# Editing an antibody Fv against a phage recombinase

The starting design was an antibody Fv directed at a putative RecA/RadA family phage recombinase from Chryseobacterium sp. 7, possibly a single domain of that protein.

Target: MKNYIEKGEFLHTVLEDTVKGGDLVIKEDTIGVAVSDGNGIDLCAIAVEGVFELPKATGVALSQGKKAYFISADKTVTGVASGNTLIGYVWETADATNPVVRVKIG

Starting design: VH: QVQLKESGPGLVAPSQSLSITCTVSGFSRTLSVVNWVRQPPGKGLEWLGMIWYNDKKYYNSALKSRLSISKDNSKSQVFLKMNSLHTDDTARYYCARKDTSNADYWGQGTTLTVSS VL: DIQMTQSPASLSASVGETVTITCRASGNTDKDVAWYQQKQGKSPQLLVYYADKLEDGVPSRFSGSGSGTQYSLKINSLQPEDFGSYYCQHNGANSQTFGGGTKLEIK

In silico complex, binder last:
């Protein structure tokens, strides 16, 4: 196979110094999770596939298998589509007071 | 292992204030919700309030005027303050933490006695 | 705040029996209901979250059910280690409320 490059699990890009490892990152239309802190200079990896534990919006229960959306202003996961970005699917039910939710990306 | 330990004054006079500290030790996570719950001797559980990872706070509406919850992430501590104590505030006070999945961890609780 | 009316307040049963504890909410809780077990002298432990999801490590003889304002905890084939107190809890967005509790005694 002469056109195979790599598995495509990671996208390398420059991340701003406000980005911390583990943060949900939206690069153009691509959804990923930062592998390391950004510094605005060096290439960093974002993981574009996998199940990740992300901050959940306060007071929402998220059921397994439902679509997961990201609130950019809060940097949290919600089930509400309007005004938010689809990032994947809820991997495990998170009740209303769970501070995190597991989300499948990719 | 995450472990929680409540520490407080044990005995306090009526009309005084309570301050209890919940110290989190073991494997630390930054995203959490900490709840405060009390249980009078021989009675049921009563929720007091909670503090979220983003400093949002919620209180039992019947007790809200007397309660204050805060945290210090650098020390892995959560604080409960309660003013104007009555003898009815005698109870075991627990902190409980969620920081992954839906599981929570509870401290052993610390007893507060309000007596003159 | 949502009020949780739990019944019965106390219950005696023999090993091997099936028991059911109920909670009624004063308003729709959208399955934001949890069940806790508290053994004598111990801290509460989560059994069920989101009305019917069993917490990891909890024996399958425990099950939760319900929606809207009516919720139940069922314990099949009661074991000696199941005695203690049980609490339902509204696990709400802005507040939480425990039911009054059920003391389960094994004969």
């Amino acid at each position: 196979m002469k056109n195979y490059i790599e598995k495509g699990e990671f996208l390398h890009t420059v991340l701003e110094d406000t980005v911390k490892g583990g943060d949900l990152v939206i690069k153009e239309d691509t959804i990923g999770v930062a592998v390391s802190d950004g510094n605005g200079i060096d290439l960093c990896a974002i993981a574009v596939e996998g199940v990740f534990e992300l901050p959940k919006a306060t007071g929402v229960a998220l059921s397994q298998g439902k679509k997961a959306y990201f609130i950019s202003a809060d940097k949290t996961v919600t089930g509400v589509a309007s005004g938010n970005t689809l990032i994947g699917y809820v991997w495990e039910t998170a009740d209303a007071t769970n501070p995190v939710v597991r989300v499948k990306i990719g | 292992q995450v472990q929680l330990k409540e520490s407080g004054p044990g005995l306090v006079a009526p009309s005084q204030s309570l301050s209890i500290t919940c110290t989190v030790s073991g494997f630390s996570r930054t995203l959490s919700v900490v709840n405060w719950v009390r249980q009078p001797p021989g009675k049921g559980l009563e929720w007091l309030g909670m503090i979220w990872y983003n400093d949002k706070k919620y209180y039992n509406s019947a007790l809200k005027s007397r309660l204050s919850i805060s945290k210090d992430n650098s020390k892995s501590q959560v604080f409960l303050k309660m003013n104007s104590l009555h003898t009815d505030d005698t109870a075991r006070y627990y902190c409980a933490r969620k920081d992954t999945s839906n599981a929570d961890y509870w401290g052993q609780g610390t007893t507060l006695t309000v007596s003159s | 705040d949502i009020q949780m009316t739990q019944s019965p307040a106390s219950l005696s049963a023999s090993v091997g029996e099936t028991v059911t504890i109920t909670c009624r909410a004063s308003g729709n809780t959208d399955k934001d209901v949890a069940w806790y077990q508290q053994k004598q002298g111990k801290s509460p432990q989560l059994l069920v979250y989101y009305a019917d999801k069993l917490e990891d490590g909890v024996p399958s003889r425990f099950s939760g059910s319900g929606s809207g304002t009516q919720y139940s905890l069922k314990i099949n084939s009661l074991q000696p280690e199941d005695f203690g107190s049980y609490y339902c809890q509204h696990n709400g967005a802005n507040s939480q409320t425990f039911g009054g509790g059920t003391k389960l005694e094994i004969k």

All structures and binding outcomes here are in silico predictions, not measurements. Numbering is sequential along each chain rather than by an antibody scheme. Binder residues carry VH or VL, and unprefixed residues belong to the target.

The Fv sat across two target loops, around Thr58 and from Thr93 to Pro99, and their neighbouring strands. VH Trp52 lay against Thr58, Thr97 and Asn98. Salt bridges joined VH Arg29 to Glu53 and VH Lys98 to Asp95, while VL Tyr50 and VL Asn91 reached Thr93 and Thr97, respectively. This design served as the first lead.

## Step 1: VH N54F + VH N102S + VL Y50R

VH Asn54 grazed Thr58, and VL Tyr50 packed against Ala61 and Thr93. VH Asn102 hydrogen-bonded to Asn98 and the backbone of Thr93 and Asp95.

Replacing them was predicted to weaken binding greatly, and the starting design stayed. No reliable pose emerged. Serine may have been too short to keep the bonds, and arginine a poor substitute for a flat ring.

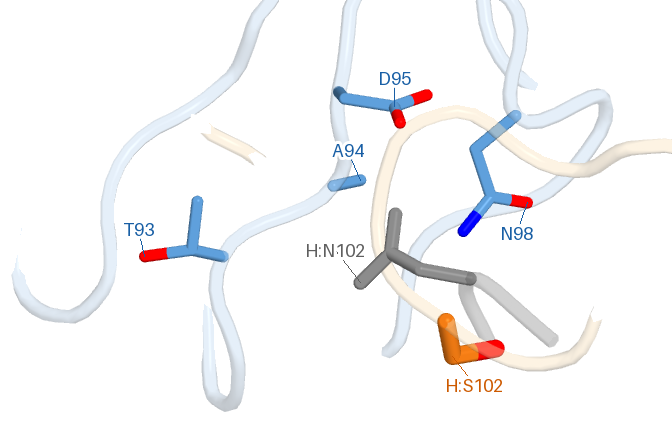
VH N102S, overlaid on the earlier pose near Thr93, Asp95 and Asn98, with the old side chain gray, the new one orange and target residues blue. Each close-up shows one of several predicted models, with close polar atoms joined by dashes; the text follows the consensus of the predictions, so the two can differ.

## Step 2: VH V33A + VH W52I + VH T100R

VH Val33 rested on Pro99, VH Trp52 bridged both loops, and VH Thr100 hydrogen-bonded to Glu53 and Arg102.

Predicted binding was sharply reduced, so the edits were dropped. The variant could not be placed with confidence. Smaller side chains probably hollowed out the central packing, and the new arginine may have been repelled by Arg102.

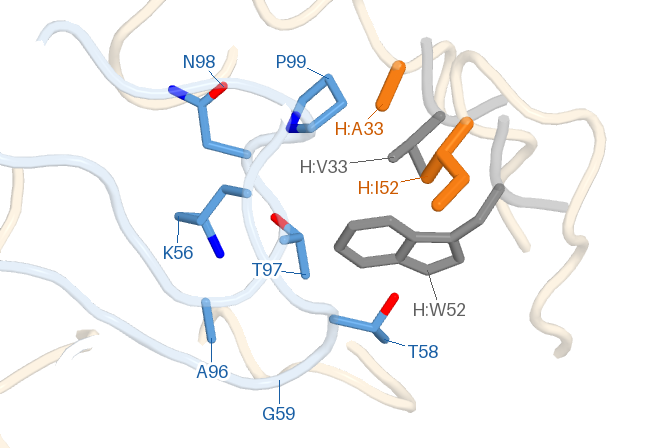
VH W52I and VH V33A with Thr58, Thr97, Asn98 and Pro99.

## Step 3: VH K56L + VL N91Y

VH Lys56 only brushed Thr58, whereas VL Asn91 hydrogen-bonded to Asp95 and Thr97 and packed against the latter.

This pair was expected to reduce affinity severely and was discarded. Its pose was uncertain, though a bulky tyrosine might have crowded the loop that a compact amide had fitted.

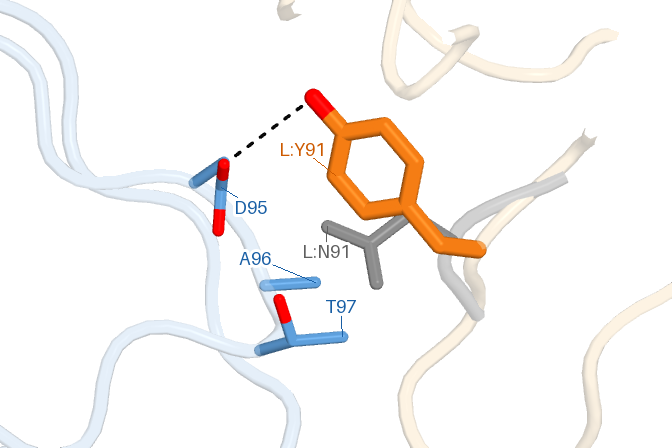
VL N91Y beside Asp95, Ala96 and Thr97.

## Step 4: VH L31D + VL N91K

VH Leu31 covered Pro55 and Val100, and VL Asn91 held the bonds just described.

The variant was predicted to bind far more weakly, leaving the current lead in place. No dependable pose showed whether lysine reached Asp95. Aspartate on a nonpolar patch could have been costly, as could losing the asparagine.

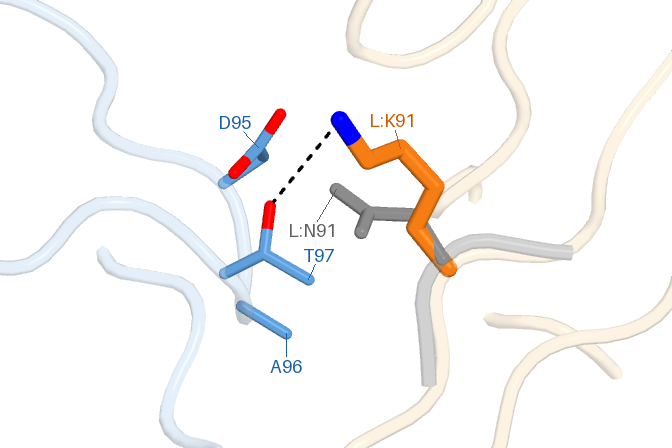
VL N91K beside Asp95, Ala96 and Thr97.

## Step 5: VH R29L + VH T100Y

Both original residues engaged Glu53, VH Arg29 through a salt bridge and VH Thr100 through a hydrogen bond.

The edits were predicted to impair binding badly and were not kept. The binding mode was unresolved. Leucine cannot pair with a carboxylate, and tyrosine may have been too large for threonine's place.

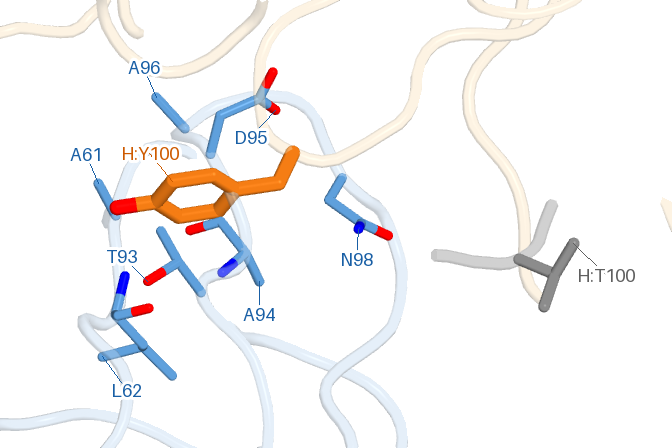
VH T100Y, overlaid on the earlier pose, with Ala61, Thr93, Asp95 and Asn98.

## Step 6: VH L31Y + VH D104E

VH Leu31 lay on Pro55 and Val100, while VH Asp104 had no stable contact with the target.

Predicted binding improved, and this variant became the current lead. VH Tyr31 packed against Pro55, and VH Glu104 still made no lasting contact. VH Trp52 gained Pro99 and VL Lys53 gained Thr93, although VH Lys98 and VH Asn102 lost hydrogen bonds. Aromatic rings pack well on proline, a plausible explanation, but neither edit was tested alone.

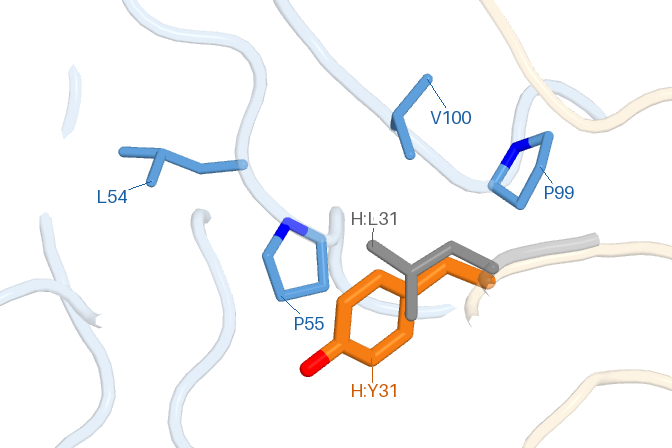
VH L31Y with Leu54, Pro55, Pro99 and Val100.

## Step 7: VH V33T + VL N94D + VL Q96L

VH Val33 packed against Pro99, VL Gln96 skimmed Thr97, and VL Asn94 made no persistent contact.

These edits were expected to enhance affinity, and all were carried forward. VH Thr33 hydrogen-bonded to the Thr97 backbone and VL Leu96 packed against that residue, while VL Asp94 stayed unengaged. VH Lys98 recovered its bond to Thr97 and VH Tyr31 reached Val100, though some VL packing was lost elsewhere. The gain probably came from gripping Thr97 through both polar and nonpolar contacts.

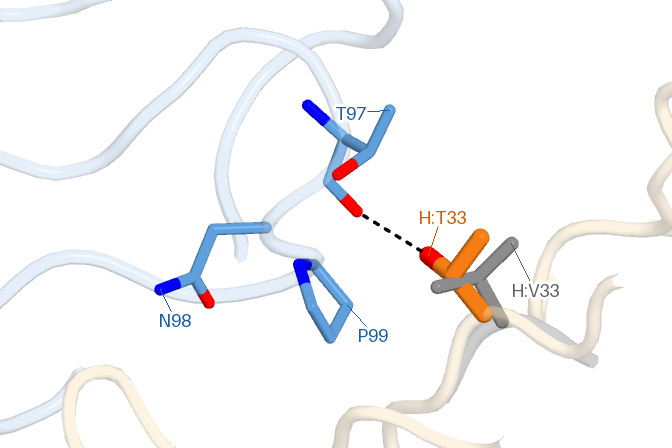
VH V33T with Thr97, Asn98 and Pro99.

## Step 8: VH S32I + VH T33S + VH T100L

VH Ser32 grazed Pro99, and VH Thr33 bonded to the Thr97 backbone. VH Thr100 now lightly touched Glu53, Asn98 and Val100.

A large loss of binding was predicted, and the current lead stood. VH Ser33 kept the backbone bond, so that bond alone was not enough. VH Ile32 still scarcely met Pro99, and VH Leu100 pressed against Glu53, perhaps shielding its charge from water without offering a partner.

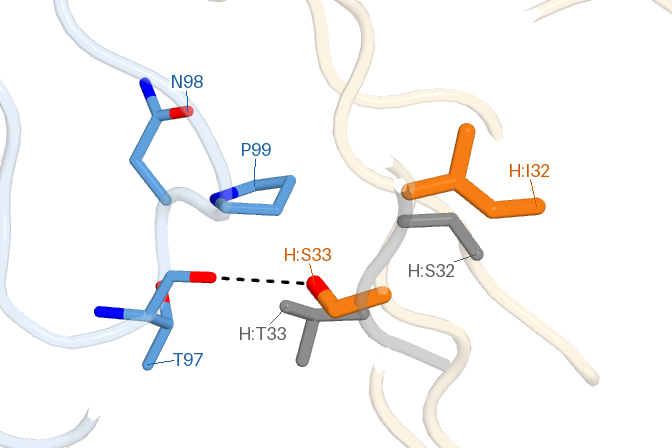
VH T33S and VH S32I with Thr97, Asn98 and Pro99.

## Step 9: VH T33I + VH Y58H + VL A93D

VH Thr33 held its backbone bond, VH Tyr58 brushed Thr58, and VL Ala93 sat against Gly59.

The combination was predicted to weaken binding and was set aside. VH Ile33 traded the bond for packing on Pro99, while VH His58 and VL Asp93 had no steady hold on the target. Losing both the bond and the contacts with the Thr58 loop likely contributed.

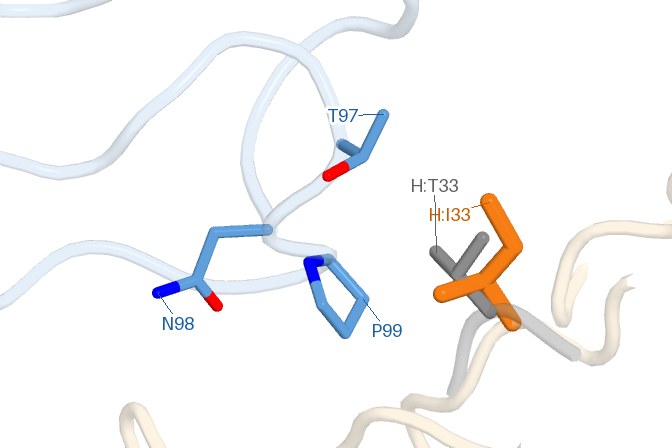
VH T33I with Thr97, Asn98 and Pro99.

## Step 10: VH Y53R + VL Y50F

VH Tyr53 packed against Pro55 and Pro99 and bonded to the Lys56 backbone. VL Tyr50 lay on Ala61 and Thr93 and hydrogen-bonded to Ser63.

Predicted binding fell steeply, and neither edit was retained. No trustworthy pose was found. Phenylalanine lacks the hydroxyl for Ser63, and arginine may have fitted the prolines poorly.

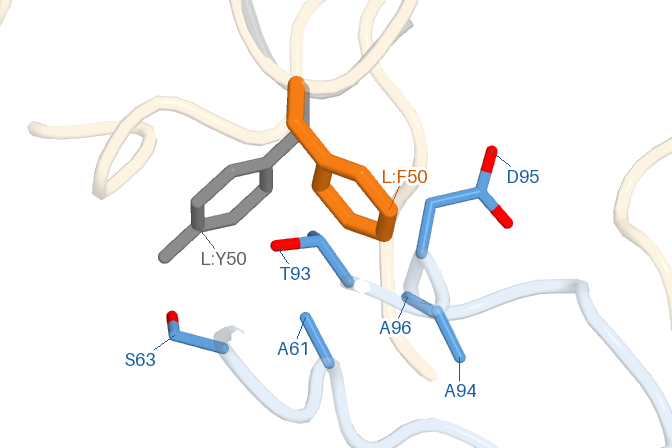
VL Y50F, overlaid on the earlier pose, with Ala61, Ser63 and Thr93.

## Step 11: VL Y49H + VL Y50G + VL G92W

The framework residue VL Tyr49 grazed Thr93 and Asp95, VL Tyr50 contacted Ala61, Ser63 and Thr93, and VL Gly92 just reached Ala96.

This variant was predicted to bind much more weakly and was dropped. Its placement was unclear. Glycine removed an entire contacting ring, and tryptophan may have found no room beside Ala96.

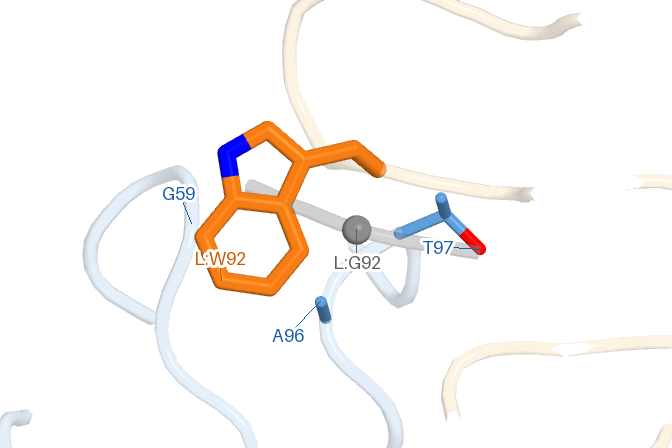
VL G92W with Gly59, Ala96 and Thr97.

## Step 12: VH Y53L + VH K56L + VH S101N

VH Tyr53 contacted both prolines and the Lys56 backbone, VH Lys56 now packed against Thr58, and VH Ser101 hydrogen-bonded to Glu92 and Arg102.

The edits were expected to reduce affinity greatly, so the current lead remained. Without a credible pose the cause was uncertain, but lost aromatic packing or disturbed bonds around VH Ser101 could account for it.

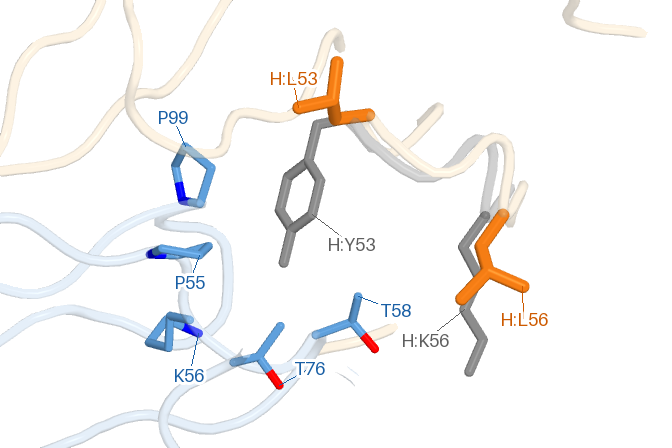
VH Y53L and VH K56L, overlaid on the earlier pose, with Pro55, Lys56, Thr58 and Pro99.

## Step 13: VH S32Y + VH Y58F + VL K53N

Each original residue made only glancing contact: VH Ser32 with Pro99, VH Tyr58 with Thr58, and VL Lys53 with Thr93.

Together the edits were predicted to strengthen binding, and the variant became the current lead. VH Phe58 packed against Thr58, while VH Tyr32 and VL Asn53 remained marginal. VH Met50 gained packing on Thr97 and VL Tyr49 on Thr93. Closer nonpolar contact with these threonines may have outweighed VH Tyr53 losing its backbone bond and its packing on Pro99.

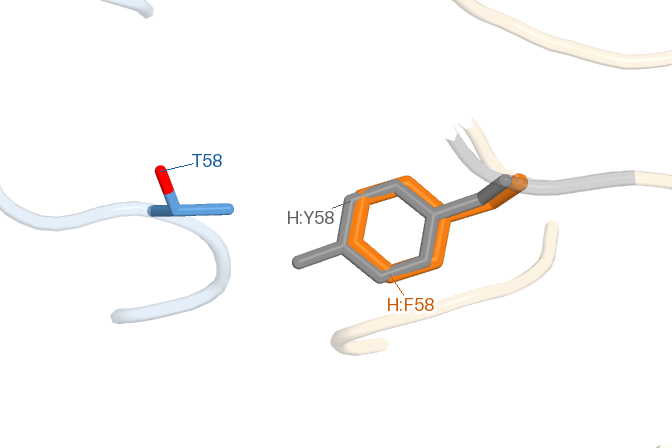
VH Y58F beside Thr58.

## Step 14: VH S101W + VL D32R

VH Ser101 bonded to Glu92 and Arg102 and, through its backbone, to Glu53. VL Asp32 bonded to the Ala96 backbone and lay against Asp95 despite their like charges.

Predicted binding was reduced, and the pair was not kept. VH Trp101 only skimmed the surface, while VL Arg32 packed against Ala61 without pairing with Asp95. The lost hydrogen bonds apparently mattered more than any relief of repulsion.

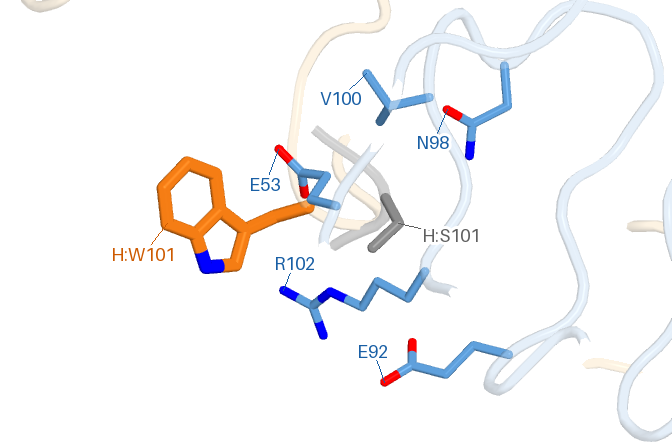
VH S101W with Glu53, Glu92, Asn98 and Arg102.

## Step 15: VH T33V + VH N102D + VL Y49E

VH Thr33 bonded to the Thr97 backbone, VH Asn102 by now barely reached Glu92 and Arg102, and VL Tyr49 rested on Thr93.

The set was predicted to impair binding severely and was discarded. VH Val33 returned to Pro99, forfeiting the bond. VH Asp102 formed a salt bridge with Arg102 but sat near Glu92, and VL Glu49 lay against Asp95. Repulsion probably compounded the loosened grip on Thr97, which also lost VH Met50 packing and the VH Lys98 bond.

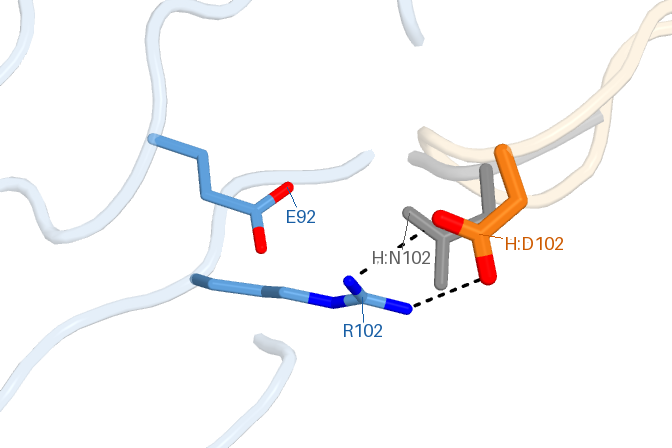
VH N102D with Glu92 and Arg102.

## Step 16: VH Y32I + VH N54W + VH N102R

The old contacts were all light: VH Tyr32 with Pro99, VH Asn54 with Thr58, and VH Asn102 with Glu92 and Arg102.

A large drop in affinity was expected, and the current lead was retained. VH Trp54 packed against Thr58 and VH Arg102 formed a salt bridge with Glu92, while VH Ile32 stayed marginal. However, VH Met50 and VH Lys56 lost their packing, and VH Thr100 lost a bond to Glu53. The bulkier residues may have displaced their neighbours, though the contacts did not fully explain so large a loss.

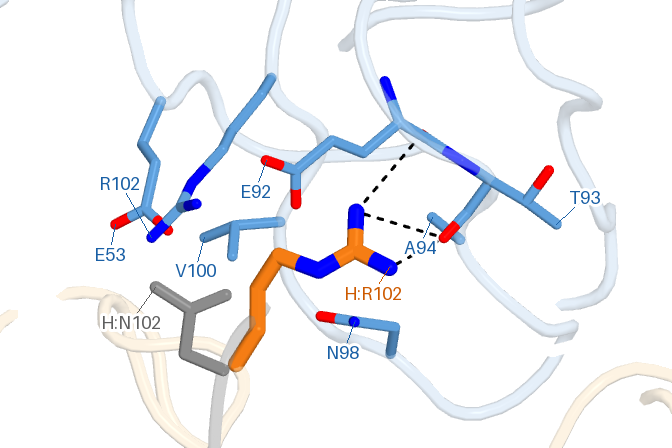
VH N102R with Glu53, Glu92, Asn98 and Arg102.

## What the target wants

The best design came from step 13 and was predicted to bind far more tightly than the start, with a confidently modelled interface. It carried VH L31Y + S32Y + V33T + Y58F + D104E and VL K53N + N94D + Q96L.

Final design: VH: QVQLKESGPGLVAPSQSLSITCTVSGFSRTYYTVNWVRQPPGKGLEWLGMIWYNDKKFYNSALKSRLSISKDNSKSQVFLKMNSLHTDDTARYYCARKDTSNAEYWGQGTTLTVSS VL: DIQMTQSPASLSASVGETVTITCRASGNTDKDVAWYQQKQGKSPQLLVYYADNLEDGVPSRFSGSGSGTQYSLKINSLQPEDFGSYYCQHNGADSLTFGGGTKLEIK

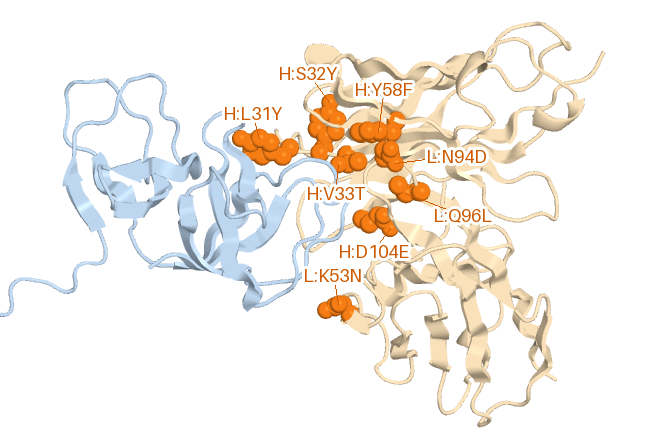
The final complex, with the target pale blue, the binder pale orange and side chains that differ from the start shown as orange spheres.

Because edits always came in groups, individual preferences remain inferences. The predictions favored surrounding Thr97, with hydrogen bonds from VH Thr33 and VH Lys98 and packing from VH Met50, VH Trp52, VL Asn91 and VL Leu96. They favored aromatic rings on the less polar surfaces: VH Tyr31 on Pro55 and Val100, VH Trp52 on Pro99, VH Phe58 on Thr58, and VL Tyr49 and VL Tyr50 on Thr93.

At the charged positions, the favored design kept VH Arg29 for Glu53 and VH Lys98 for Asp95, with small hydroxyl-bearing residues at VH 100 and VH 101 facing the Glu53, Glu92 and Arg102 cluster.

The predictions argued against bulk at those two positions or VL 91, and against replacing VH Tyr53 or VL Tyr50. They also disfavored an acid at VL 49 near Asp95, and either charge at VH 102, where variants lost predicted binding despite gaining a salt bridge.